# Fitting a minibinder to a hydrogenase maturation protease

A patch of exposed hydrophobic side chains bordered by glutamates poses a double problem: a binder has to cover the nonpolar surface while leaving the nearby charges with water or a polar partner. Such was the site on hydrogenase 2 maturation protease from Planctomycetota, approached here with a 75-residue minibinder. Every structure and binding effect described below was computed, and none was measured.

Target sequence: MKLTVLGIGNILMRDDGVGVRLMEAVRDSRDWGGDQVEFVDGGAGGLGLMPIIESARRLLVLDAADMGLEAGEVRTIAPEQVANSSEGRISLHDAPFIETWRLCRQFFTAPPATLLAIQAADVNYGRDLSPALAGRMTDLTRTAREIVEAMLAEPERLAQPSPPDADTRTDP

Starting binder: SKYIEALVKNVSPGYLKRYFLKNKEVVKFWIRFFSRYLEKLEKKLEEDPDDEEAFELAEEKKEILKELREELKKY

Modelled complex:
């Protein structure tokens, strides 16, 4: 698989499940074929994410976060560029993928990863998204689908030295 | 935070079996992971042989690896 789209969250806790809900919506939004992209339900996260992270060639992670933004706002984050969560540019309070990814890097070379963090409004017990997130799901799905399409369209060009020696990238 | 690190530090074979051992490749992953963790602990003990916490953790990770290797034989 060229890309793994990993949805994270607990779907029994309202907006905490938006990463999984969004992954499912993107998966179902078109025919992706069978050989370029996979869509994975990571559940609520934790130790079970570690084998998924190790085996992926490239990750797009969809996860709810508390970033102090309006509900349904998104940020695209490169996890290797996040400082300590308490001192980072964005307060990533309760961003469990980042914690797990950092731990993985102490033991493995982690794949390139992008986190699409979605500002949650309500993480109380309940299966339904909050009205704020539910009302944004169509736009969120379009945004995430376009990111997946862009990632699949990127050449895996290594016309320059590959990591760790690659310092410059050329986009098409 | 340190919650995930604490889980890895204190994980038991029963916990892994209950929640994380879905197939042969996942078992192989955990063998690789704990082998590397054990290597880190053994290096720590080379630098400080009186590190009781590192010694106890290393013994625990040896037991986890033994259990994981037995689990791998089932596939």
């Amino acid at each position: 698989m060229k890309l793994t789209v990993l949805g994270i969250g607990n779907i029994l806790m309202r907006d905490d499940g938006v990463g999984v809900r969004l992954m499912e919506a993107v998966r179902d939004s078109r025919d992706w074929g069978g050989d370029q992209v996979e869509f994975v339900d990571g559940g609520a996260g934790g130790l079970g994410l570690m084998p998924i992270i190790e085996s992926a060639r490239r990750l797009l992670v969809l996860d709810a976060a508390d970033m102090g933004l309006e509900a349904g706002e998104v940020r695209t984050i490169a996890p290797e560029q996040v400082a300590n969560s308490s001192e980072g540019r964005i307060s990533l309070h309760d961003a469990p993928f980042i914690e797990t990814w950092r731990l993985c890097r102490q033991f493995f070379t982690a794949p390139p990863a992008t986190l699409l963090a979605i500002q949650a409004a309500d993480v109380n017990y309940g299966r339904d998204l909050s009205p704020a997130l539910a009302g944004r799901m169509t736009d969120l799905t379009r945004t995430a689908r376009e990111i997946v399409e862009a990632m699949l369209a990127e050449p895996e060009r290594l016309a320059q030295p590959s990591p760790p020696d690659a310092d410059t990238r050329t986009d098409p | 935070s340190k919650y995930i690190e604490a889980l890895v530090k204190n994980v038991s074979p029963g916990y892994l079996k209950r929640y994380f051992l879905k197939n042969k490749e996942v078992v192989k992953f955990w063998i690789r992971f704990f082998s590397r963790y054990l290597e880190k602990l053994e290096k720590k003990l080379e630098e400080d042989p009186d590190d009781e916490e590192a010694f106890e953790l290393a013994e625990e990770k040896k037991e986890i690896l033994k259990e994981l290797r037995e689990e791998l034989k089932k596939y």

The site was mostly helical, with the target's L47, M50, P51, L103, F107 and F108 providing nonpolar surface and E54, E99 and Q106 offering polar groups. The binder's helix 1 lay against L47 and L103, while its helix 3 ran from P51 and E54 across M50 to F107. Each mutant carried a single swap and was compared with the template, meaning the best design up to that point.

## The central patch and the surrounding scaffold

The first mutant, F29L, was predicted to bind far worse than the starting design. In helix 3, the binder's F29 had rested against the target's M50, P51, E54 and F108. With leucine there, no reliable binding arrangement emerged. Leucine is also hydrophobic, so the loss suggested a need for the reach or flat face of the ring.

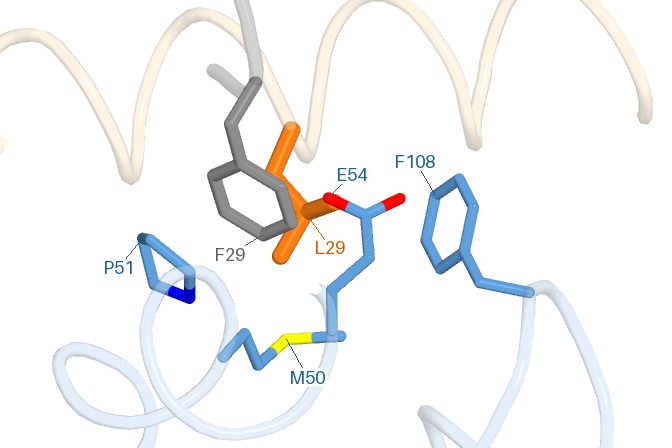
The F29L swap beside the target's M50, P51, E54 and F108, with the old side chain gray, the new one orange and target residues blue. Only one of the repeated predictions is pictured each time, with dashes for its possible hydrogen bonds; only those that persist from model to model count as bonds in the text.

F20M left predicted affinity essentially unchanged, and the template was retained. The binder's F20, in a loop, had leaned on the target's L47 and G48, whereas methionine made no lasting contact. That interaction appeared dispensable, at least with another nonpolar residue in its place.

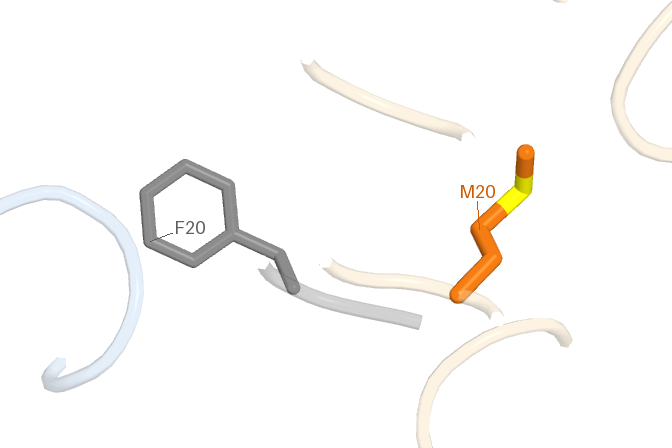
F20M, with the old binder overlaid on the new pose and no target residue near enough to draw.

Predicted affinity increased with V26E, which became the template. Neither valine nor glutamate at this helix 3 position touched the target consistently, although the binder's S1 now nestled against the target's E99. Glutamate generally suits an exposed helix better than the β-branched valine, so the benefit may have been structural; the contacts offered little explanation.

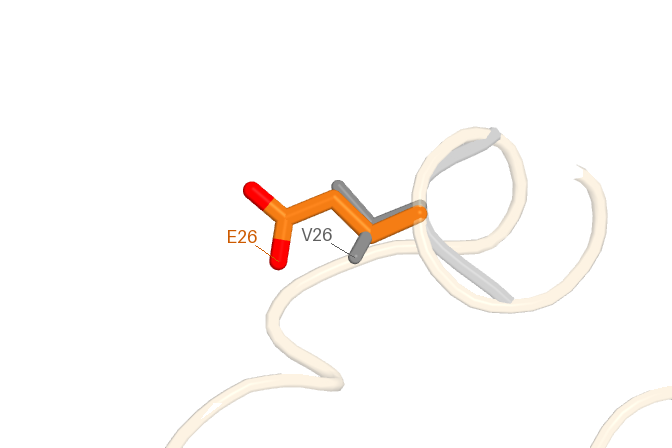
V26E, with the old binder superposed on the new pose and no target residue close enough to show.

The charge reversal R69E was computed to be neutral and was not kept. This helix 4 position had no persistent contact with the target in either form, which probably explained its indifference to charge.

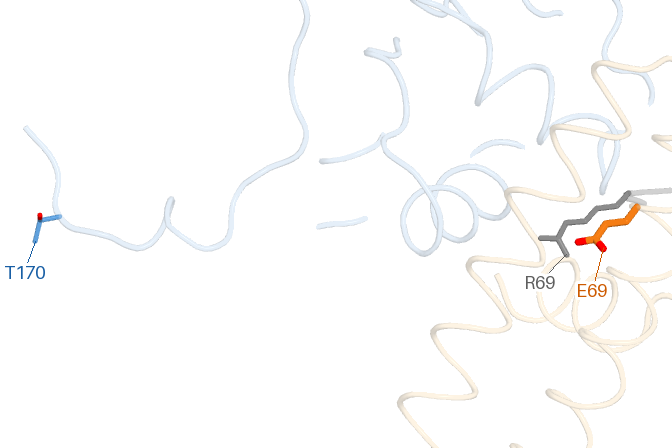
Close-up of the binder's R69E swap, with the target's T170.

## Helix 3 against the target's F107

Y37F was expected to reduce affinity. The binder's tyrosine had packed against the target's F107, and phenylalanine did the same. The only chemical difference was the hydroxyl, but no hydrogen bond from it to the target had been seen, so the contacts left the loss unexplained.

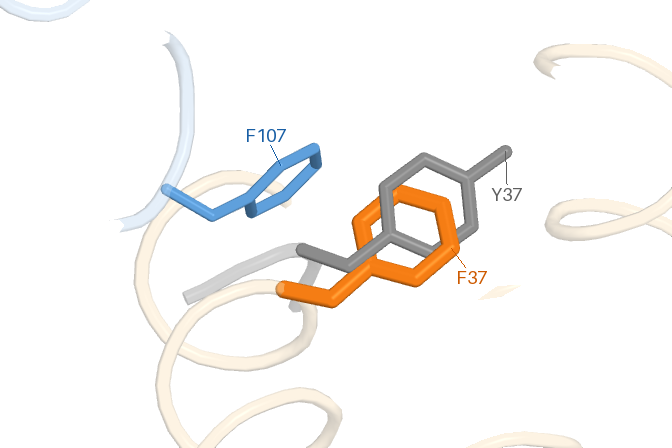
The binder's Y37F swap next to the target's F107.

R36K scored level with the template in the predictions and was set aside. Arginine and lysine both lay against the target's F107. Each has a run of methylene groups that can cover an aromatic ring while the charged tip stays in water.

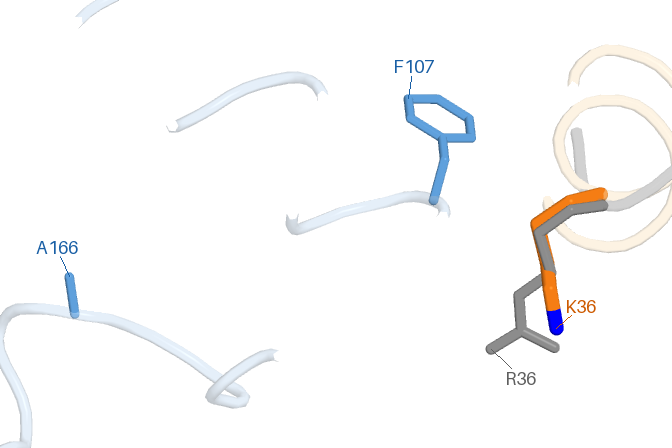
R36K in the binder, shown with the target's F107 and A166.

With Y37M, predicted affinity decreased. Methionine still reached the target's F107, as tyrosine had. Since phenylalanine had also fallen short, neither nonpolar contact nor a ring alone seemed sufficient, and the complete tyrosine side chain was apparently preferred.

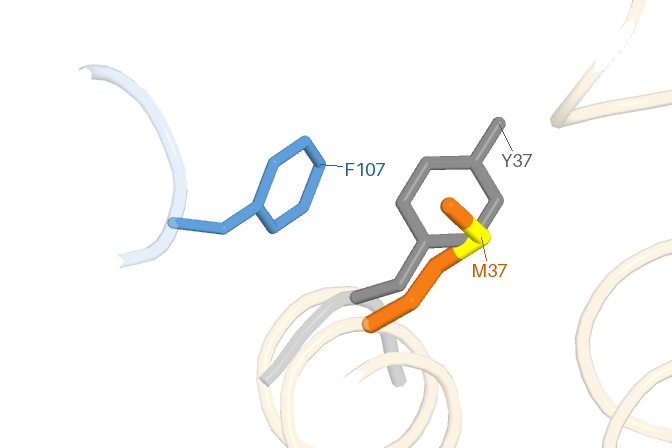
The binder's Y37M swap alongside the target's F107.

R36I made no appreciable difference to predicted binding, and arginine stayed. Isoleucine preserved the contact with the target's F107 despite having no charge. Together with lysine, it suggested that position 36 mainly supplied aliphatic surface.

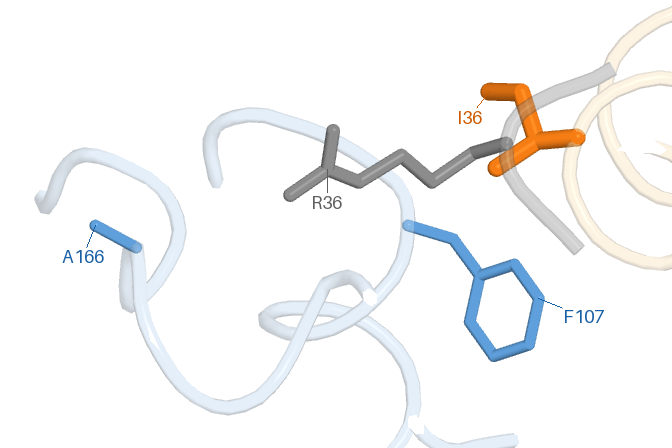
R36I in the binder, drawn with the target's F107 and A166.

## The N-terminus and the contact face of helix 3

S1H was predicted to bind about as well as the template and was not adopted. The binder's serine had packed against the target's E99 and made a backbone-mediated hydrogen bond with it, while histidine only grazed that residue. A flexible chain end may gain little from such contacts.

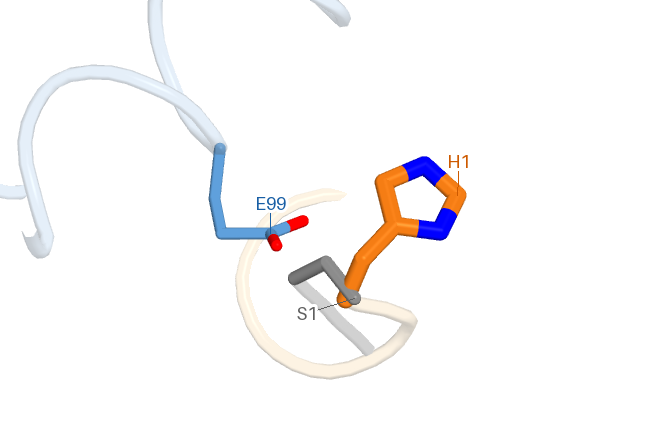
The S1H swap at the binder's N-terminus, with the target's E99.

R36Y was computed to be strongly unfavorable. Tyrosine kept the contact with the target's F107 and added a hydrogen bond to the backbone of Q106, but the binder moved on the site. Its E26 and W30 came against the target's P51, while its K40 lost both its own bond to the Q106 backbone and its contact with F107. A rigid ring apparently could not fit where aliphatic chains had, and the new hydrogen bond came at the expense of an existing one.

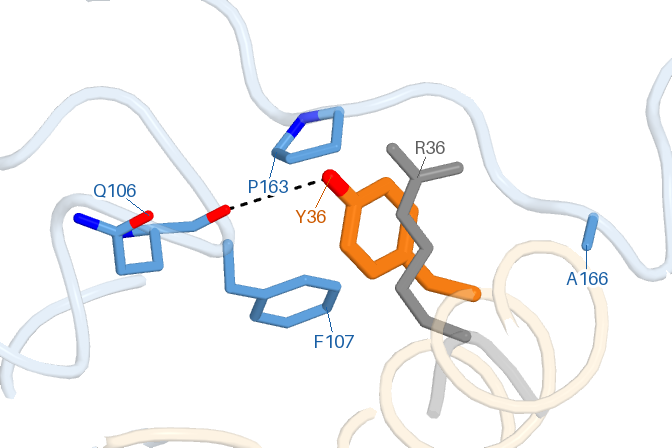
The binder's R36Y swap among the target's Q106, F107, P163 and A166.

Predicted affinity fell steeply with F29V. Valine still touched the target's P51 and E54 but no longer reached M50 or F108. New contacts in the binder's helix 1 did not compensate: I4 gained packing and a backbone-mediated hydrogen bond with the target's E99, and V8 met L47. As with leucine, a smaller aliphatic group seemed unable to fill the space occupied by the ring.

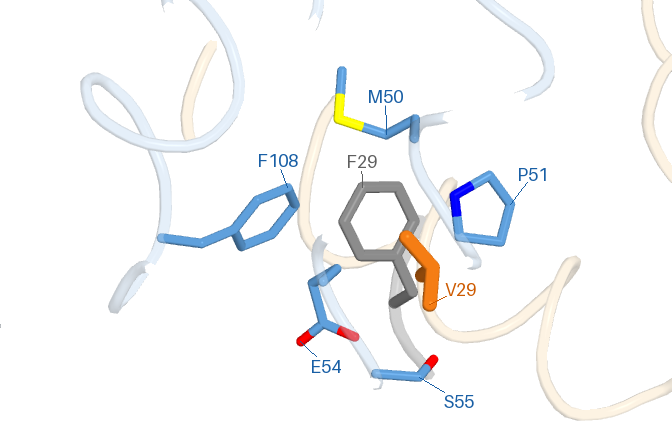
F29V in the binder, with the target's M50, P51, E54, S55 and F108.

## Helices 4, 1 and 3

I64L was expected to enhance affinity, and it joined V26E in the template. Position 64, in helix 4, made no sustained target contact before or after. Elsewhere, the binder's I4 gained contact with the target's L47, and S1 stopped packing against E99. Leucine favors helices more than isoleucine does and may have adjusted the binder's own packing, though that remained an inference.

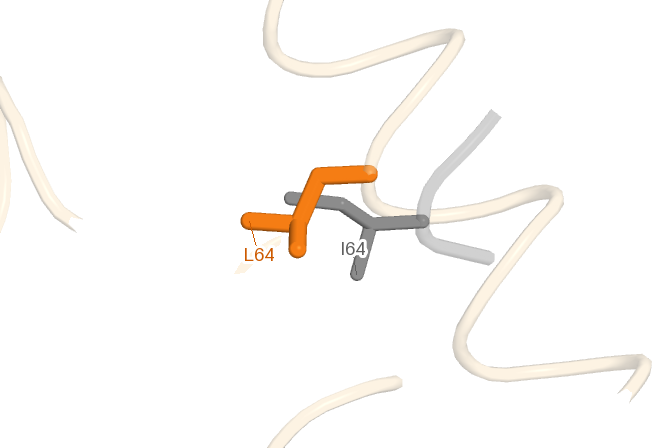
Close-up of I64L, with no target residue within drawing distance.

The I4E mutant was predicted to bind much worse. In helix 1, the binder's isoleucine had fitted among the target's G46, L47, E99, T100 and L103. Glutamate retained only T100, to which it also formed a hydrogen bond. The binder's V8 traded the target's L103 for L47, and its E26 touched P51. That hydrogen bond probably could not pay for placing a carboxylate in a largely nonpolar niche beside the negative E99.

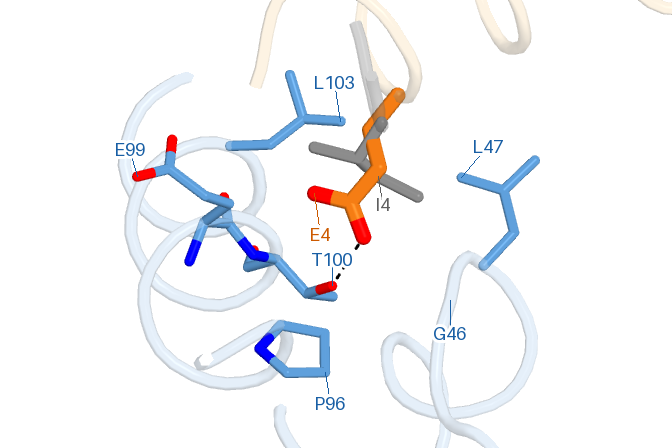
The binder's I4E swap amid the target's G46, L47, P96, E99, T100 and L103.

Y37D scored far below the template in the predictions. Where tyrosine had covered the target's F107, aspartate left the model without a dependable pose. Short, charged and poor at supporting a helix, it presumably removed even the nonpolar cover that phenylalanine and methionine had preserved.

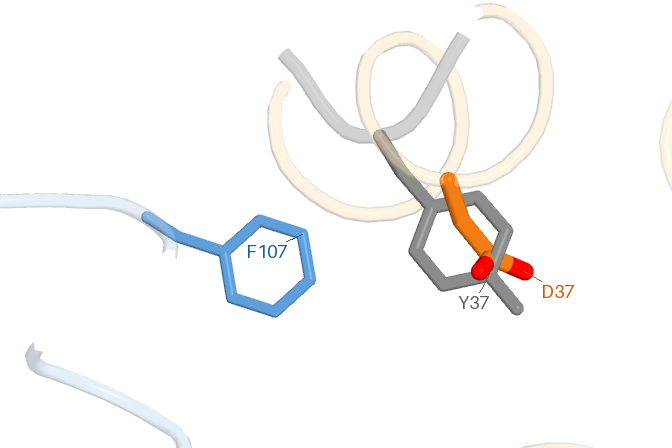
Y37D in the binder, shown with the target's F107.

## The binder's loops and helix 4

F20D was computed to be unfavorable. Aspartate gave up the ring's contacts with the target's L47 and G48. In addition, the binder's V8 lost the target's L103, and its K40 lost the hydrogen bond to the Q106 backbone. Methionine had given up the same local contacts without penalty, so the likelier cause was a short, charged residue unsettling the loop and the way the binder sat.

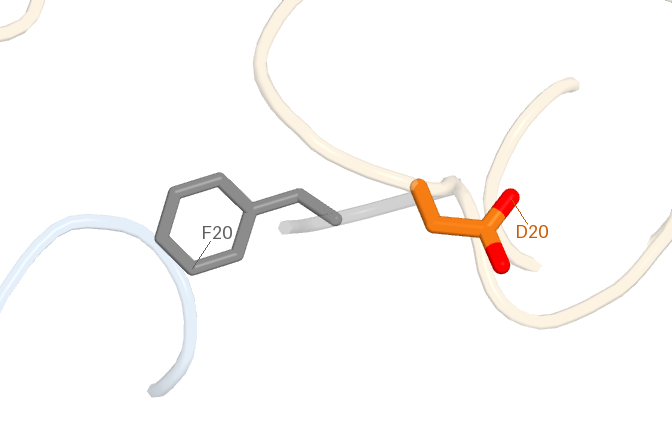
F20D, with the old binder laid over the new pose and no target residue near enough to appear.

Predicted affinity rose with K2S, which was carried into the template. The binder's lysine, in the N-terminal loop, had made no stable target contact, whereas serine tucked against the target's E99. Lysine might seem the natural partner for glutamate, but it had formed no salt bridge, and the smaller residue may simply have allowed a closer approach.

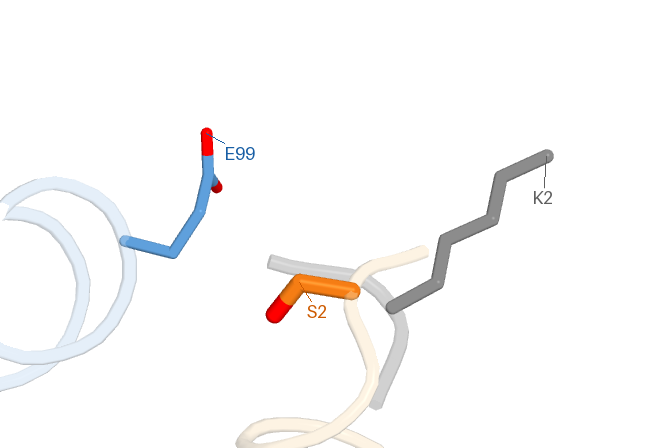
K2S beside the target's E99, with the old binder overlaid on the new pose.

F20D, tried on the template that now contained S2, was again predicted to bind worse. Contact with the target's L47 and G48 disappeared as before, and this time the binder's V8 lost the target's M50 while its V11 lost L47. In both backgrounds, aspartate seemed to loosen packing beyond its own position.

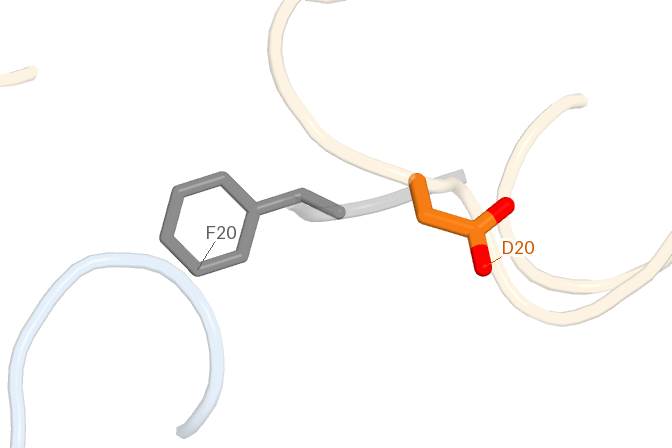
F20D in the S2 background, with the old binder superposed on the new pose and no target residue close enough to draw.

E67Q had no clear effect on predicted affinity and was left out. Neither glutamate nor glutamine at this helix 4 position engaged the target steadily, so removing the charge probably mattered little to the interface.

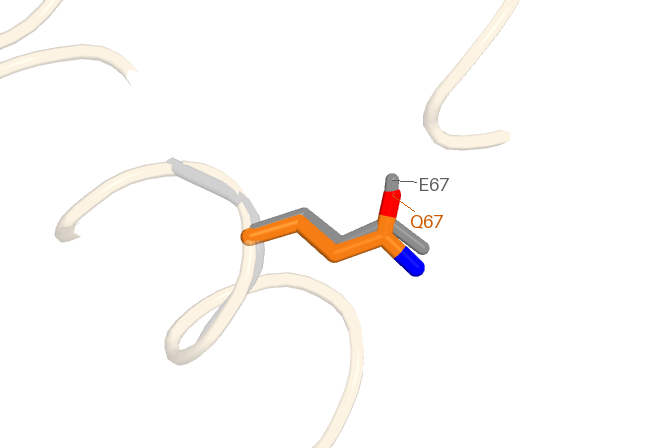
Close-up of E67Q, with no target residue near enough to include.

## The complex as a whole

The best design combined V26E, I64L and K2S. It was predicted to bind far better than the starting binder, with a confidently modelled interface.

Final binder: SSYIEALVKNVSPGYLKRYFLKNKEEVKFWIRFFSRYLEKLEKKLEEDPDDEEAFELAEEKKELLKELREELKKY

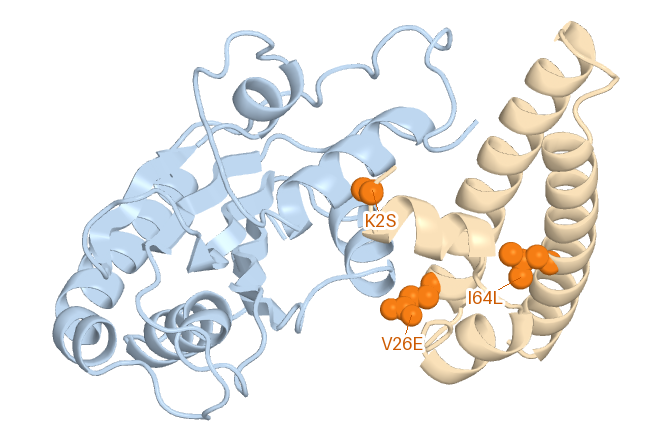
The whole final complex, with the target pale blue, the binder pale orange and side chains that differ from the start as orange spheres.

## What this target wants from a binder

The predictions favored a hydrophobic face with well-matched shapes. On the binder, that meant a phenylalanine ring at 29 against the target's M50, P51 and F108, a nonpolar residue such as isoleucine at 4 between L47 and L103, and tyrosine at 37 against F107. The binder's L7, V8, V11, W30 and F33 extended this cover, while its R32 paired with the target's E54 and its K40 bonded to the Q106 backbone. Those positions were never swapped, so their preferences remained untested.

The margins allowed more freedom. Binder position 36 accepted arginine, lysine or isoleucine, position 20 accepted phenylalanine or methionine, and serine was favored over lysine at 2, beside the target's E99. Away from the contact face, glutamate at 26 and leucine at 64 improved predicted binding, possibly by supporting the helices.

The predictions argued against acidic side chains at binder positions 4, 20 and 37, smaller aliphatic residues at 29, and tyrosine at 36. They favored keeping the nonpolar fit intact over adding a hydrogen bond that disturbed it.